# A nanobody against a DUF2268 protein from Thermoproteota

The surface covered by this nanobody lay on a DUF2268 domain-containing protein from Thermoproteota. It comprised a helix near the C-terminus, the tail that followed it, and a neighboring patch of largely hydrophobic side chains.

Target sequence: MKCNIDVGVAFKVVSLILDCKTEEALGLLSCYYAVEPPSLEVGRPKGIGKALAVYVAPKKTIYLTRGEYMNNPFIILHEYYHHLRTFIGKHRGTERYAEKFALCIISKYLEAKEWAQIKV

Starting nanobody: QLQLVESGGGLVQAGGSLRLSCTASGSTVQMGWFRQGPGKEREFVASINVILGTIYYADSVKGRFTISRDNAKNTLYLQMNSLKSEDTAVYYCAARALDIYQWAVEHWGKGTRVTVSS

The two are predicted to dock like this:
Amino acid sequence: MKCNIDVGVAFKVVSLILDCKTEEALGLLSCYYAVEPPSLEVGRPKGIGKALAVYVAPKKTIYLTRGEYMNNPFIILHEYYHHLRTFIGKHRGTERYAEKFALCIISKYLEAKEWAQIKV
Amino acid sequence: QLQLVESGGGLVQAGGSLRLSCTASGSTVQMGWFRQGPGKEREFVASINVILGTIYYADSVKGRFTISRDNAKNTLYLQMNSLKSEDTAVYYCAARALDIYQWAVEHWGKGTRVTVSS
């Protein structure tokens, strides 16, 4: 998957998630992709098993099994990809593509933060 | 937890070359080199974004140092040419893991010493 997201959008989305403003982040990202934003809830729908989160397409809802996942960009963006692909028209919902989507956005965030500018 | 092991340091005369290596115990999203000279603060040398392929250098090493990576071996390299006495330092490998929880956490090696004699 090509990593084409605008770096400014990626930076703001990840920053919002890290600041626990995740519904705002998903709104921004959904505006960028011109789709309806998904709903976001803490809960354990049937069949989730040991997964940390799941996207339930009939409800257009991301379920997080623990509230602490609300500010984890990997988890949020992974599930957002499953939402986004419902609008793409292809049936390509592999977990690998969801991971690549999350990594793309996180890597663009890291690019904008530039390691040389972030002293420990 | 991600582990980083540096090698390749040593004593070299000014104008000479050294190649540093850093092997990571797992996959990474970002890797880089930092250094700390005698009586100085740790400073950035070079980095690579493993996912995007973007490379950055500190101004003081541009044109003399080259960072590269072997994906199959999870190994980062720093080729240091035209070495100067001010390059004398302990060189540290740093990385961020490809990990759902630890991607923002910086991991550091123990360092490898480079001494440039005149």

All structures and outcomes were computed, and none was confirmed by experiment. Numbering is sequential along each chain and follows no antibody scheme. Target residues are labeled as such, and all others belong to the binder. Each step mutated the incumbent, the best design so far, and was compared with it.

## Around the tail tryptophan

The first step, G32W+N49Q, sharply reduced predicted binding. Gly32 had grazed target Trp115, and Asn49 had hydrogen-bonded to the backbone of target Ser107. The variant could not be placed reliably, possibly because an indole found no room where glycine had been.

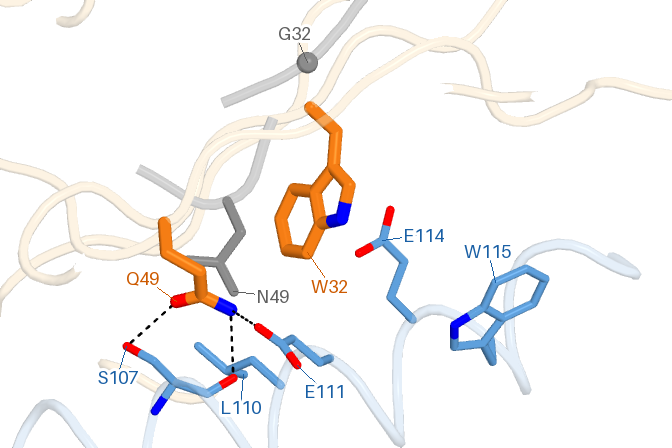
G32W+N49Q is shown near target Ser107 and Trp115, with old side chains in gray, new ones in orange and target residues in blue. The close-ups each come from a single predicted structure, whose polar contacts are dashed; the text counts only contacts that most of the models share.

G32P+A94V was strongly disfavored by the calculation. Ala94 had rested against target Trp115, with Gly32 nearby. No dependable pose emerged, but proline may have distorted the strand, or valine crowded the ring.

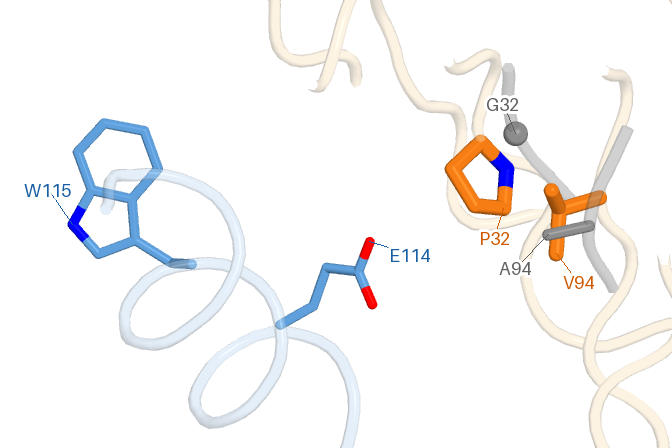
G32P+A94V appears beside target Glu114 and Trp115.

Q30W+G32V was predicted to diminish binding greatly. Gln30 had also packed against target Trp115, and the new arrangement was uncertain. Every replacement of Gly32 had now fared badly, suggesting a tight space, although none was tested alone.

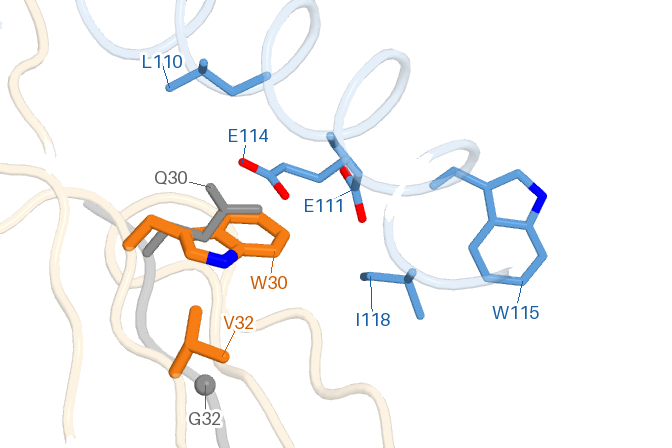
Q30W+G32V is drawn with target Leu110, Trp115 and Ile118.

## The long loop and the helical face

With T54S+I100R, predicted binding was reduced. Thr54 had packed against target Glu111 and hydrogen-bonded to it, while Ile100, in the long CDR3 loop, had lain on target Phe74. Either mutation could have cost nonpolar contact, but the pose was too doubtful to tell.

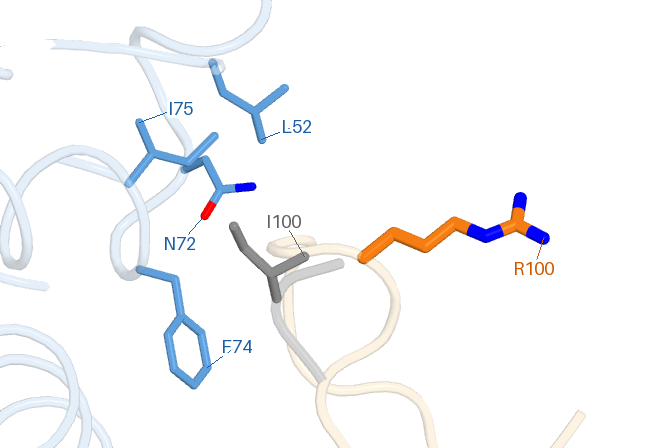
I100R is overlaid on the incumbent's pose near target Asn72 and Phe74.

The calculation strongly disfavored A95L+D99S. Ala95 and Asp99 had only brushed target Trp115 and Phe74, respectively. These light contacts did not explain the result, and the variant had no reliable pose.

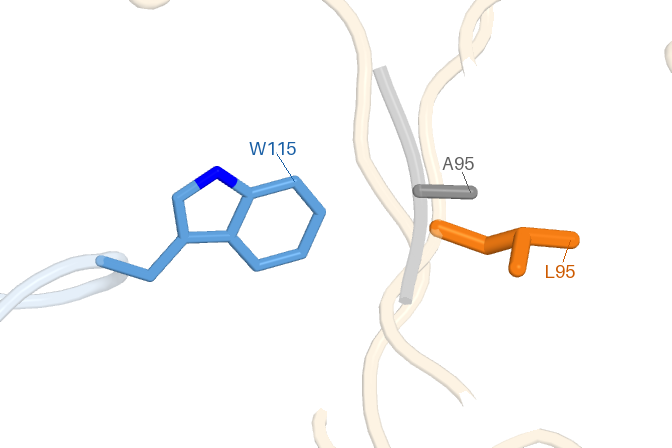
A95L is shown with target Trp115.

R96I+W103N greatly reduced predicted binding. Arg96 had lain against target Leu110 and Trp115, and Trp103 had covered target Leu18, Pro73, Phe74, Ile106, Tyr109 and Leu110. The new contacts were uncertain, but a small, polar asparagine seemed ill suited to so hydrophobic a patch.

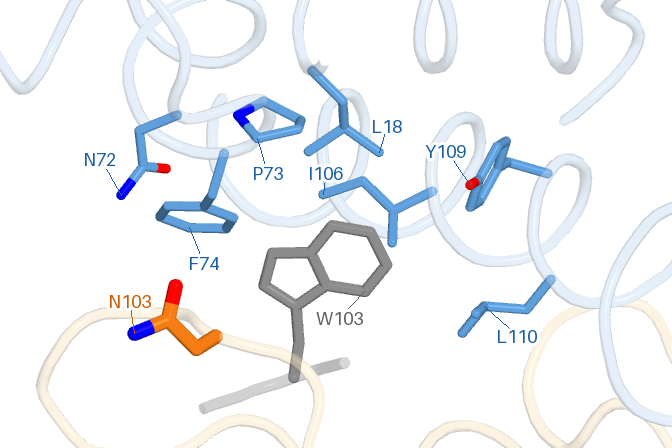
W103N appears among target Leu18, Phe74, Ile106 and Tyr109.

R96I+Y101R left predicted binding essentially unchanged. Ile96 still packed against target Leu110 and Trp115, and Arg101, like the tyrosine before it, made only glancing contact. Elsewhere, Leu98 gained target Ile106 as a partner, while Tyr56 lost its hydrogen bond to target Glu111. The tolerance of R96I pointed to W103N as the likely cause of the preceding loss. The starting design remained the incumbent.

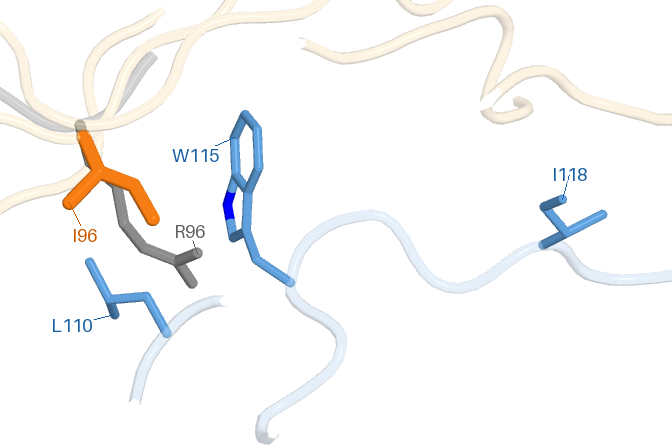
R96I is drawn beside target Leu110, Trp115 and Ile118.

M31I+Y56F was disfavored by the calculation. Met31 had scarcely reached target Trp115, whereas Tyr56 had hydrogen-bonded to target Glu111. Phenylalanine lacks the necessary hydroxyl, but the previous variant had lost that bond without net cost. With no trustworthy pose, the cause stayed open.

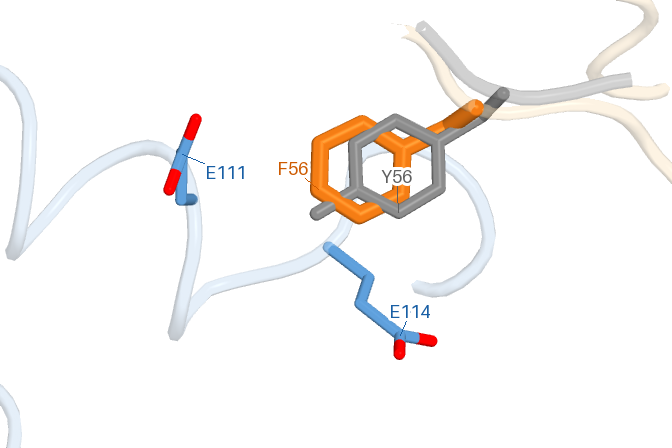
Y56F is shown near target Glu111 and Glu114.

Predicted binding was much reduced by L52K+I100V. Leu52 had nestled against target Cys3, Ser107, Lys108 and Glu111. The complex was poorly defined, but the new lysine may have been repelled by target Lys108, and valine offered less surface to target Phe74.

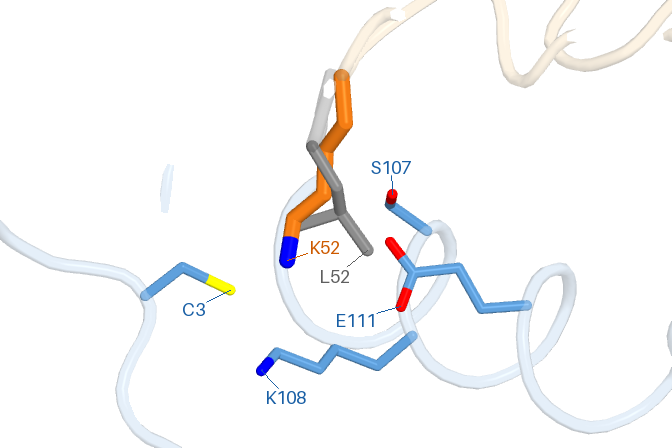
L52K appears with target Cys3, Ser107, Lys108 and Glu111.

L52F+L98Y was predicted to diminish binding severely. Both leucines had lain on the helix, Leu52 around target Ser107 and Leu98 on target Leu103. No convincing pose was found, perhaps because rigid rings fitted these sites less well.

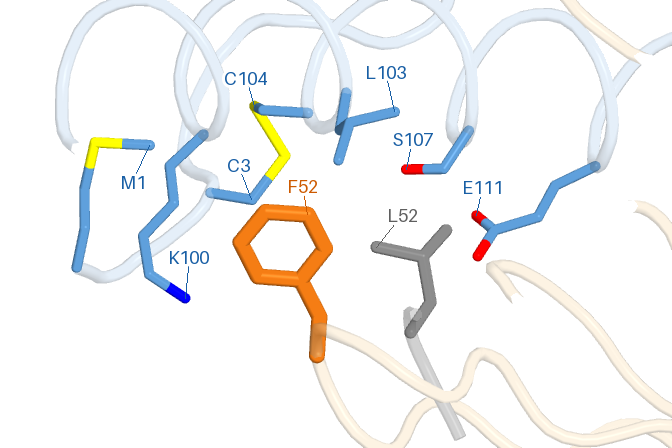
L52F is drawn near target Cys3, Leu103, Cys104 and Ser107.

L98F+I100M reduced predicted binding. Both positions stayed hydrophobic, yet their contacts with target Leu103 and Phe74 could no longer be modeled with confidence. Shape seemed to matter as well as hydrophobicity.

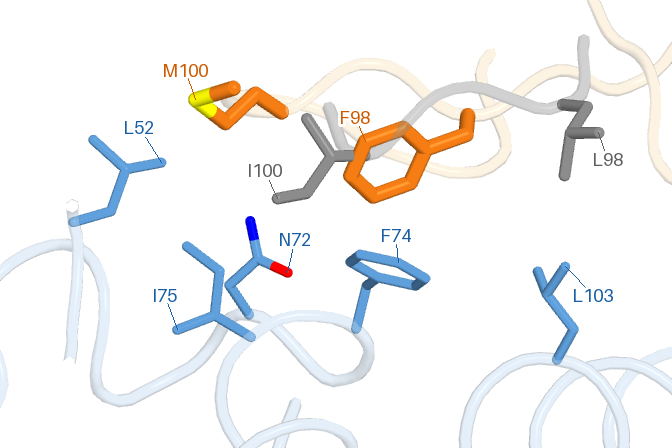
L98F+I100M is shown with target Asn72, Phe74 and Leu103.

After R96I+I100R, predicted binding was about the same, and the incumbent stayed. Ile96 again packed against target Leu110 and Trp115. Arg100 traded target Phe74 for target Leu52 and kept the hydrogen bond from its own backbone to target Asn72. This tolerance suggested that T54S had been the costly half of T54S+I100R.

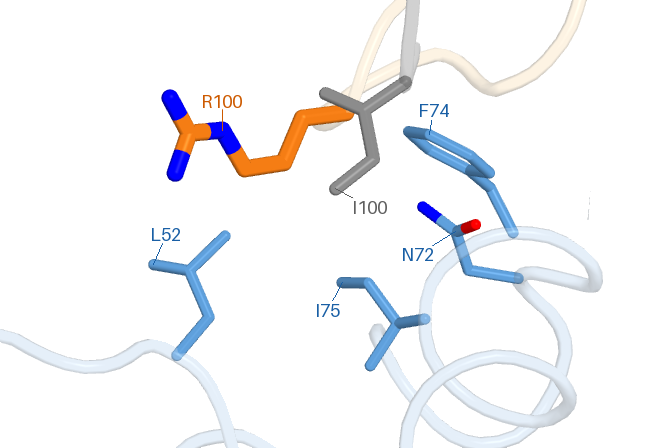
I100R appears beside target Leu52, Asn72, Phe74 and Ile75.

The calculation disfavored M31Y+D99V. Met31 had been at the fringe of target Trp115, and Asp99 at that of target Phe74. Neither these contacts nor the uncertain new pose accounted for the loss.

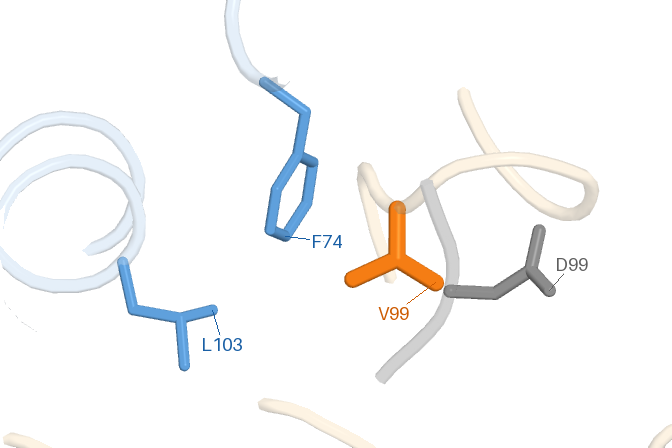
D99V is superimposed on the incumbent's pose near target Phe74 and Leu103.

N49L+L98W was predicted to diminish binding. Leucine could not reproduce the hydrogen bond from Asn49 to target Ser107, and tryptophan may have been too bulky beside target Leu103. No secure pose was available to separate these explanations.

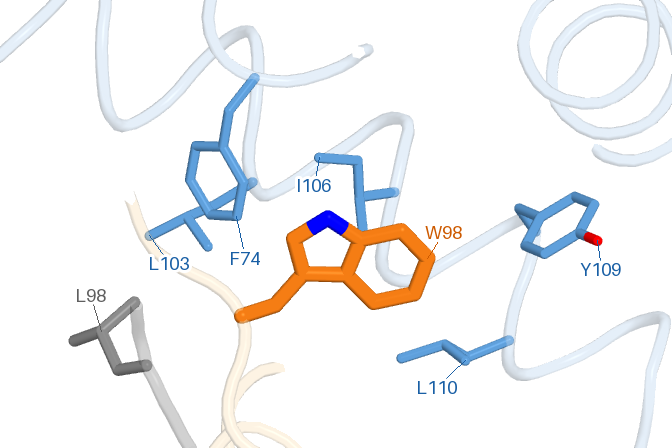
L98W is laid onto the incumbent's pose among target Phe74, Leu103 and Ile106.

## The helix glutamate and the hydrophobic patch

S47R+Q102G greatly improved predicted binding, and the variant became the incumbent. Ser47 had touched target Trp115, whereas Arg47 formed a salt bridge with target Glu111. Gln102 had lacked a steady partner, and Gly102 only skimmed target Asn72 and Phe74.

The nanobody also shifted. Gln30 reached target Leu110, Phe34 reached target Ile118, and Arg96 hydrogen-bonded to the backbone of target Leu110. In exchange, Phe44 left target Ala116, and Leu52 and Thr54 stopped packing against target Glu111. The charge pair, a more flexible loop, or both may have produced the gain.

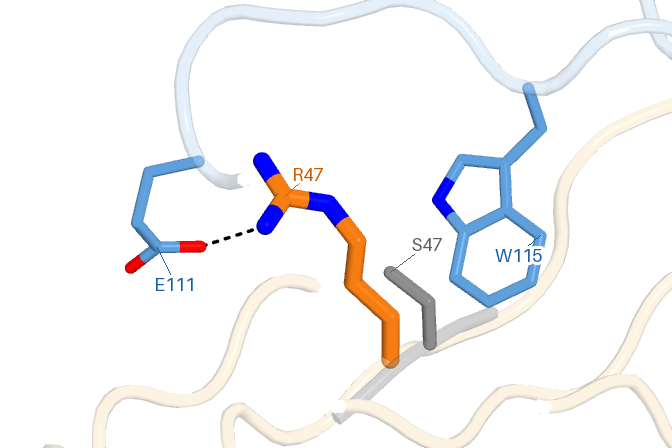
S47R is shown with target Glu111 and Trp115.

On this background, L52K+G102F was strongly disfavored by the calculation. Leu52 had still contacted target Cys3, Ser107 and Lys108, so charge repulsion was again plausible. Phenylalanine might also have crowded the loop near target Asn72 and Phe74, though the variant could not be positioned reliably.

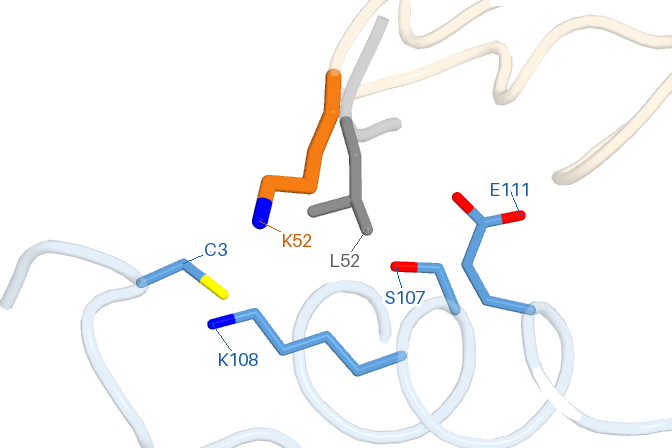
L52K is overlaid on the incumbent's pose beside target Cys3, Ser107 and Lys108.

V29L+A104M was predicted to boost binding, and both mutations were carried forward. Val29 had contacted target Ser107, while Leu29 lay on target Leu110. Ala104 had packed only against target Leu110, but Met104 extended to target Leu18, Ile106 and Tyr109 as well. Trp103 gained target Glu68 and left target Pro73, and Leu98 left target Leu103. Longer nonpolar side chains probably filled the patch more completely, although their separate contributions were unknown.

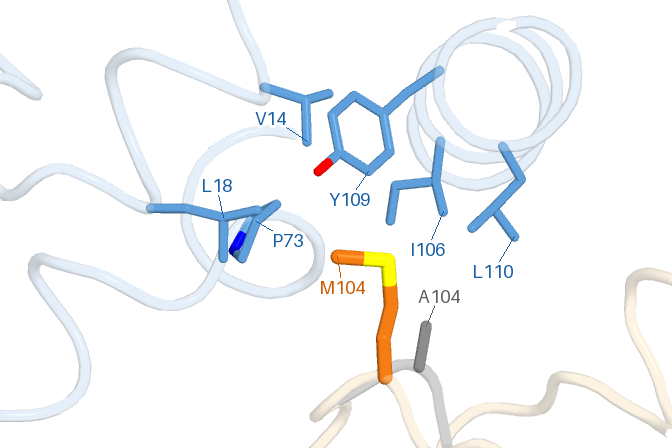
A104M appears among target Leu18, Ile106, Tyr109 and Leu110.

With R96K+L98R, predicted binding was sharply reduced. In the incumbent, Arg96 had hydrogen-bonded to the backbone of target Lys113 and Glu114, and Leu98 had rested on target Phe74. The new pose was indeterminate. Lysine may have failed to span both backbone groups, or a charge at position 98 may have been costly to bury.

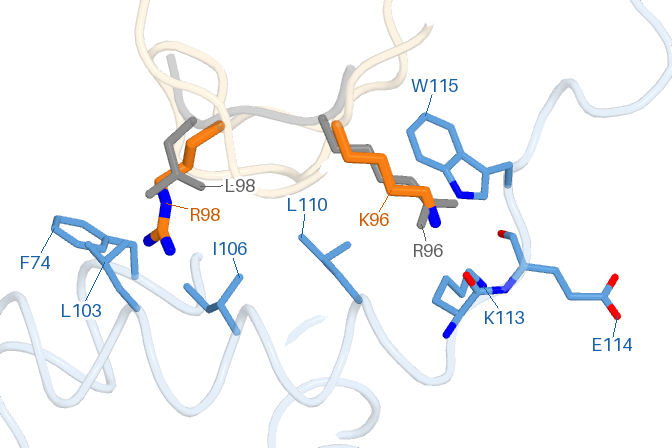
R96K+L98R is placed on the incumbent's pose with target Phe74, Lys113, Glu114 and Trp115.

The calculation heavily disfavored N49T+L98Q. Asn49 had hydrogen-bonded to target Glu111 and the backbone of target Ser107, whereas Thr49 merely packed against target Leu110 and Glu111. Gln98 stayed on target Phe74 but presented a polar amide. Some contacts formed elsewhere, including Arg47 with target Trp115, yet Tyr56 lost its bond to target Glu111 and Arg96 its bond to target Lys113. A thinner hydrogen-bond network along the helix may have contributed to the loss.

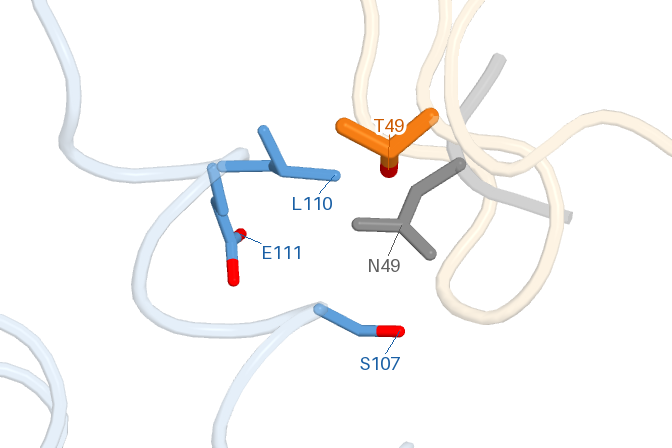
N49T is drawn near target Ser107, Leu110 and Glu111.

## The interface as a whole

The best design carried V29L+S47R+Q102G+A104M. Its predicted binding was greatly improved over the start, and its interface was modeled with confidence.

Final nanobody: QLQLVESGGGLVQAGGSLRLSCTASGSTLQMGWFRQGPGKEREFVARINVILGTIYYADSVKGRFTISRDNAKNTLYLQMNSLKSEDTAVYYCAARALDIYGWMVEHWGKGTRVTVSS

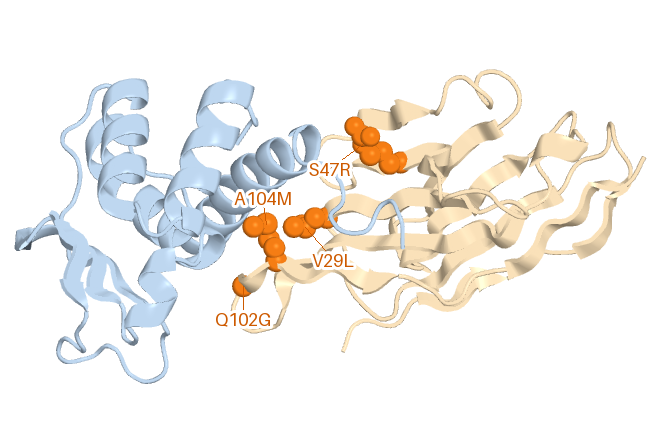
The final complex shows the target in pale blue and the binder in pale orange, with side chains that differ from the start as orange spheres.

The predictions favored a close enclosure of target Trp115 by Gln30, Phe34, Ala94, Arg96, Glu106 and Trp108, with glycine retained at position 32. At target Glu111, they favored hydrogen-bond donors: Asn49, Thr54 and Tyr56. Arginine at 47 was favored together with glycine at 102, although its salt bridge was not among the final design's contacts.

On the nonpolar surfaces, the predictions favored aliphatic side chains: Leu29 and Met104 around target Leu110, Leu52 beside target Cys3, and Leu98 on target Phe74. Ile96 with arginine at 100 or 101 was tolerated in the starting design but brought no gain.

Because mutations came in pairs, the warnings for single positions remain inferences. The calculation disfavored variants that added bulk near target Trp115, replaced Asn49, exchanged Trp103 for a small polar residue, or put aromatic, charged or polar side chains in place of Leu52 or Leu98.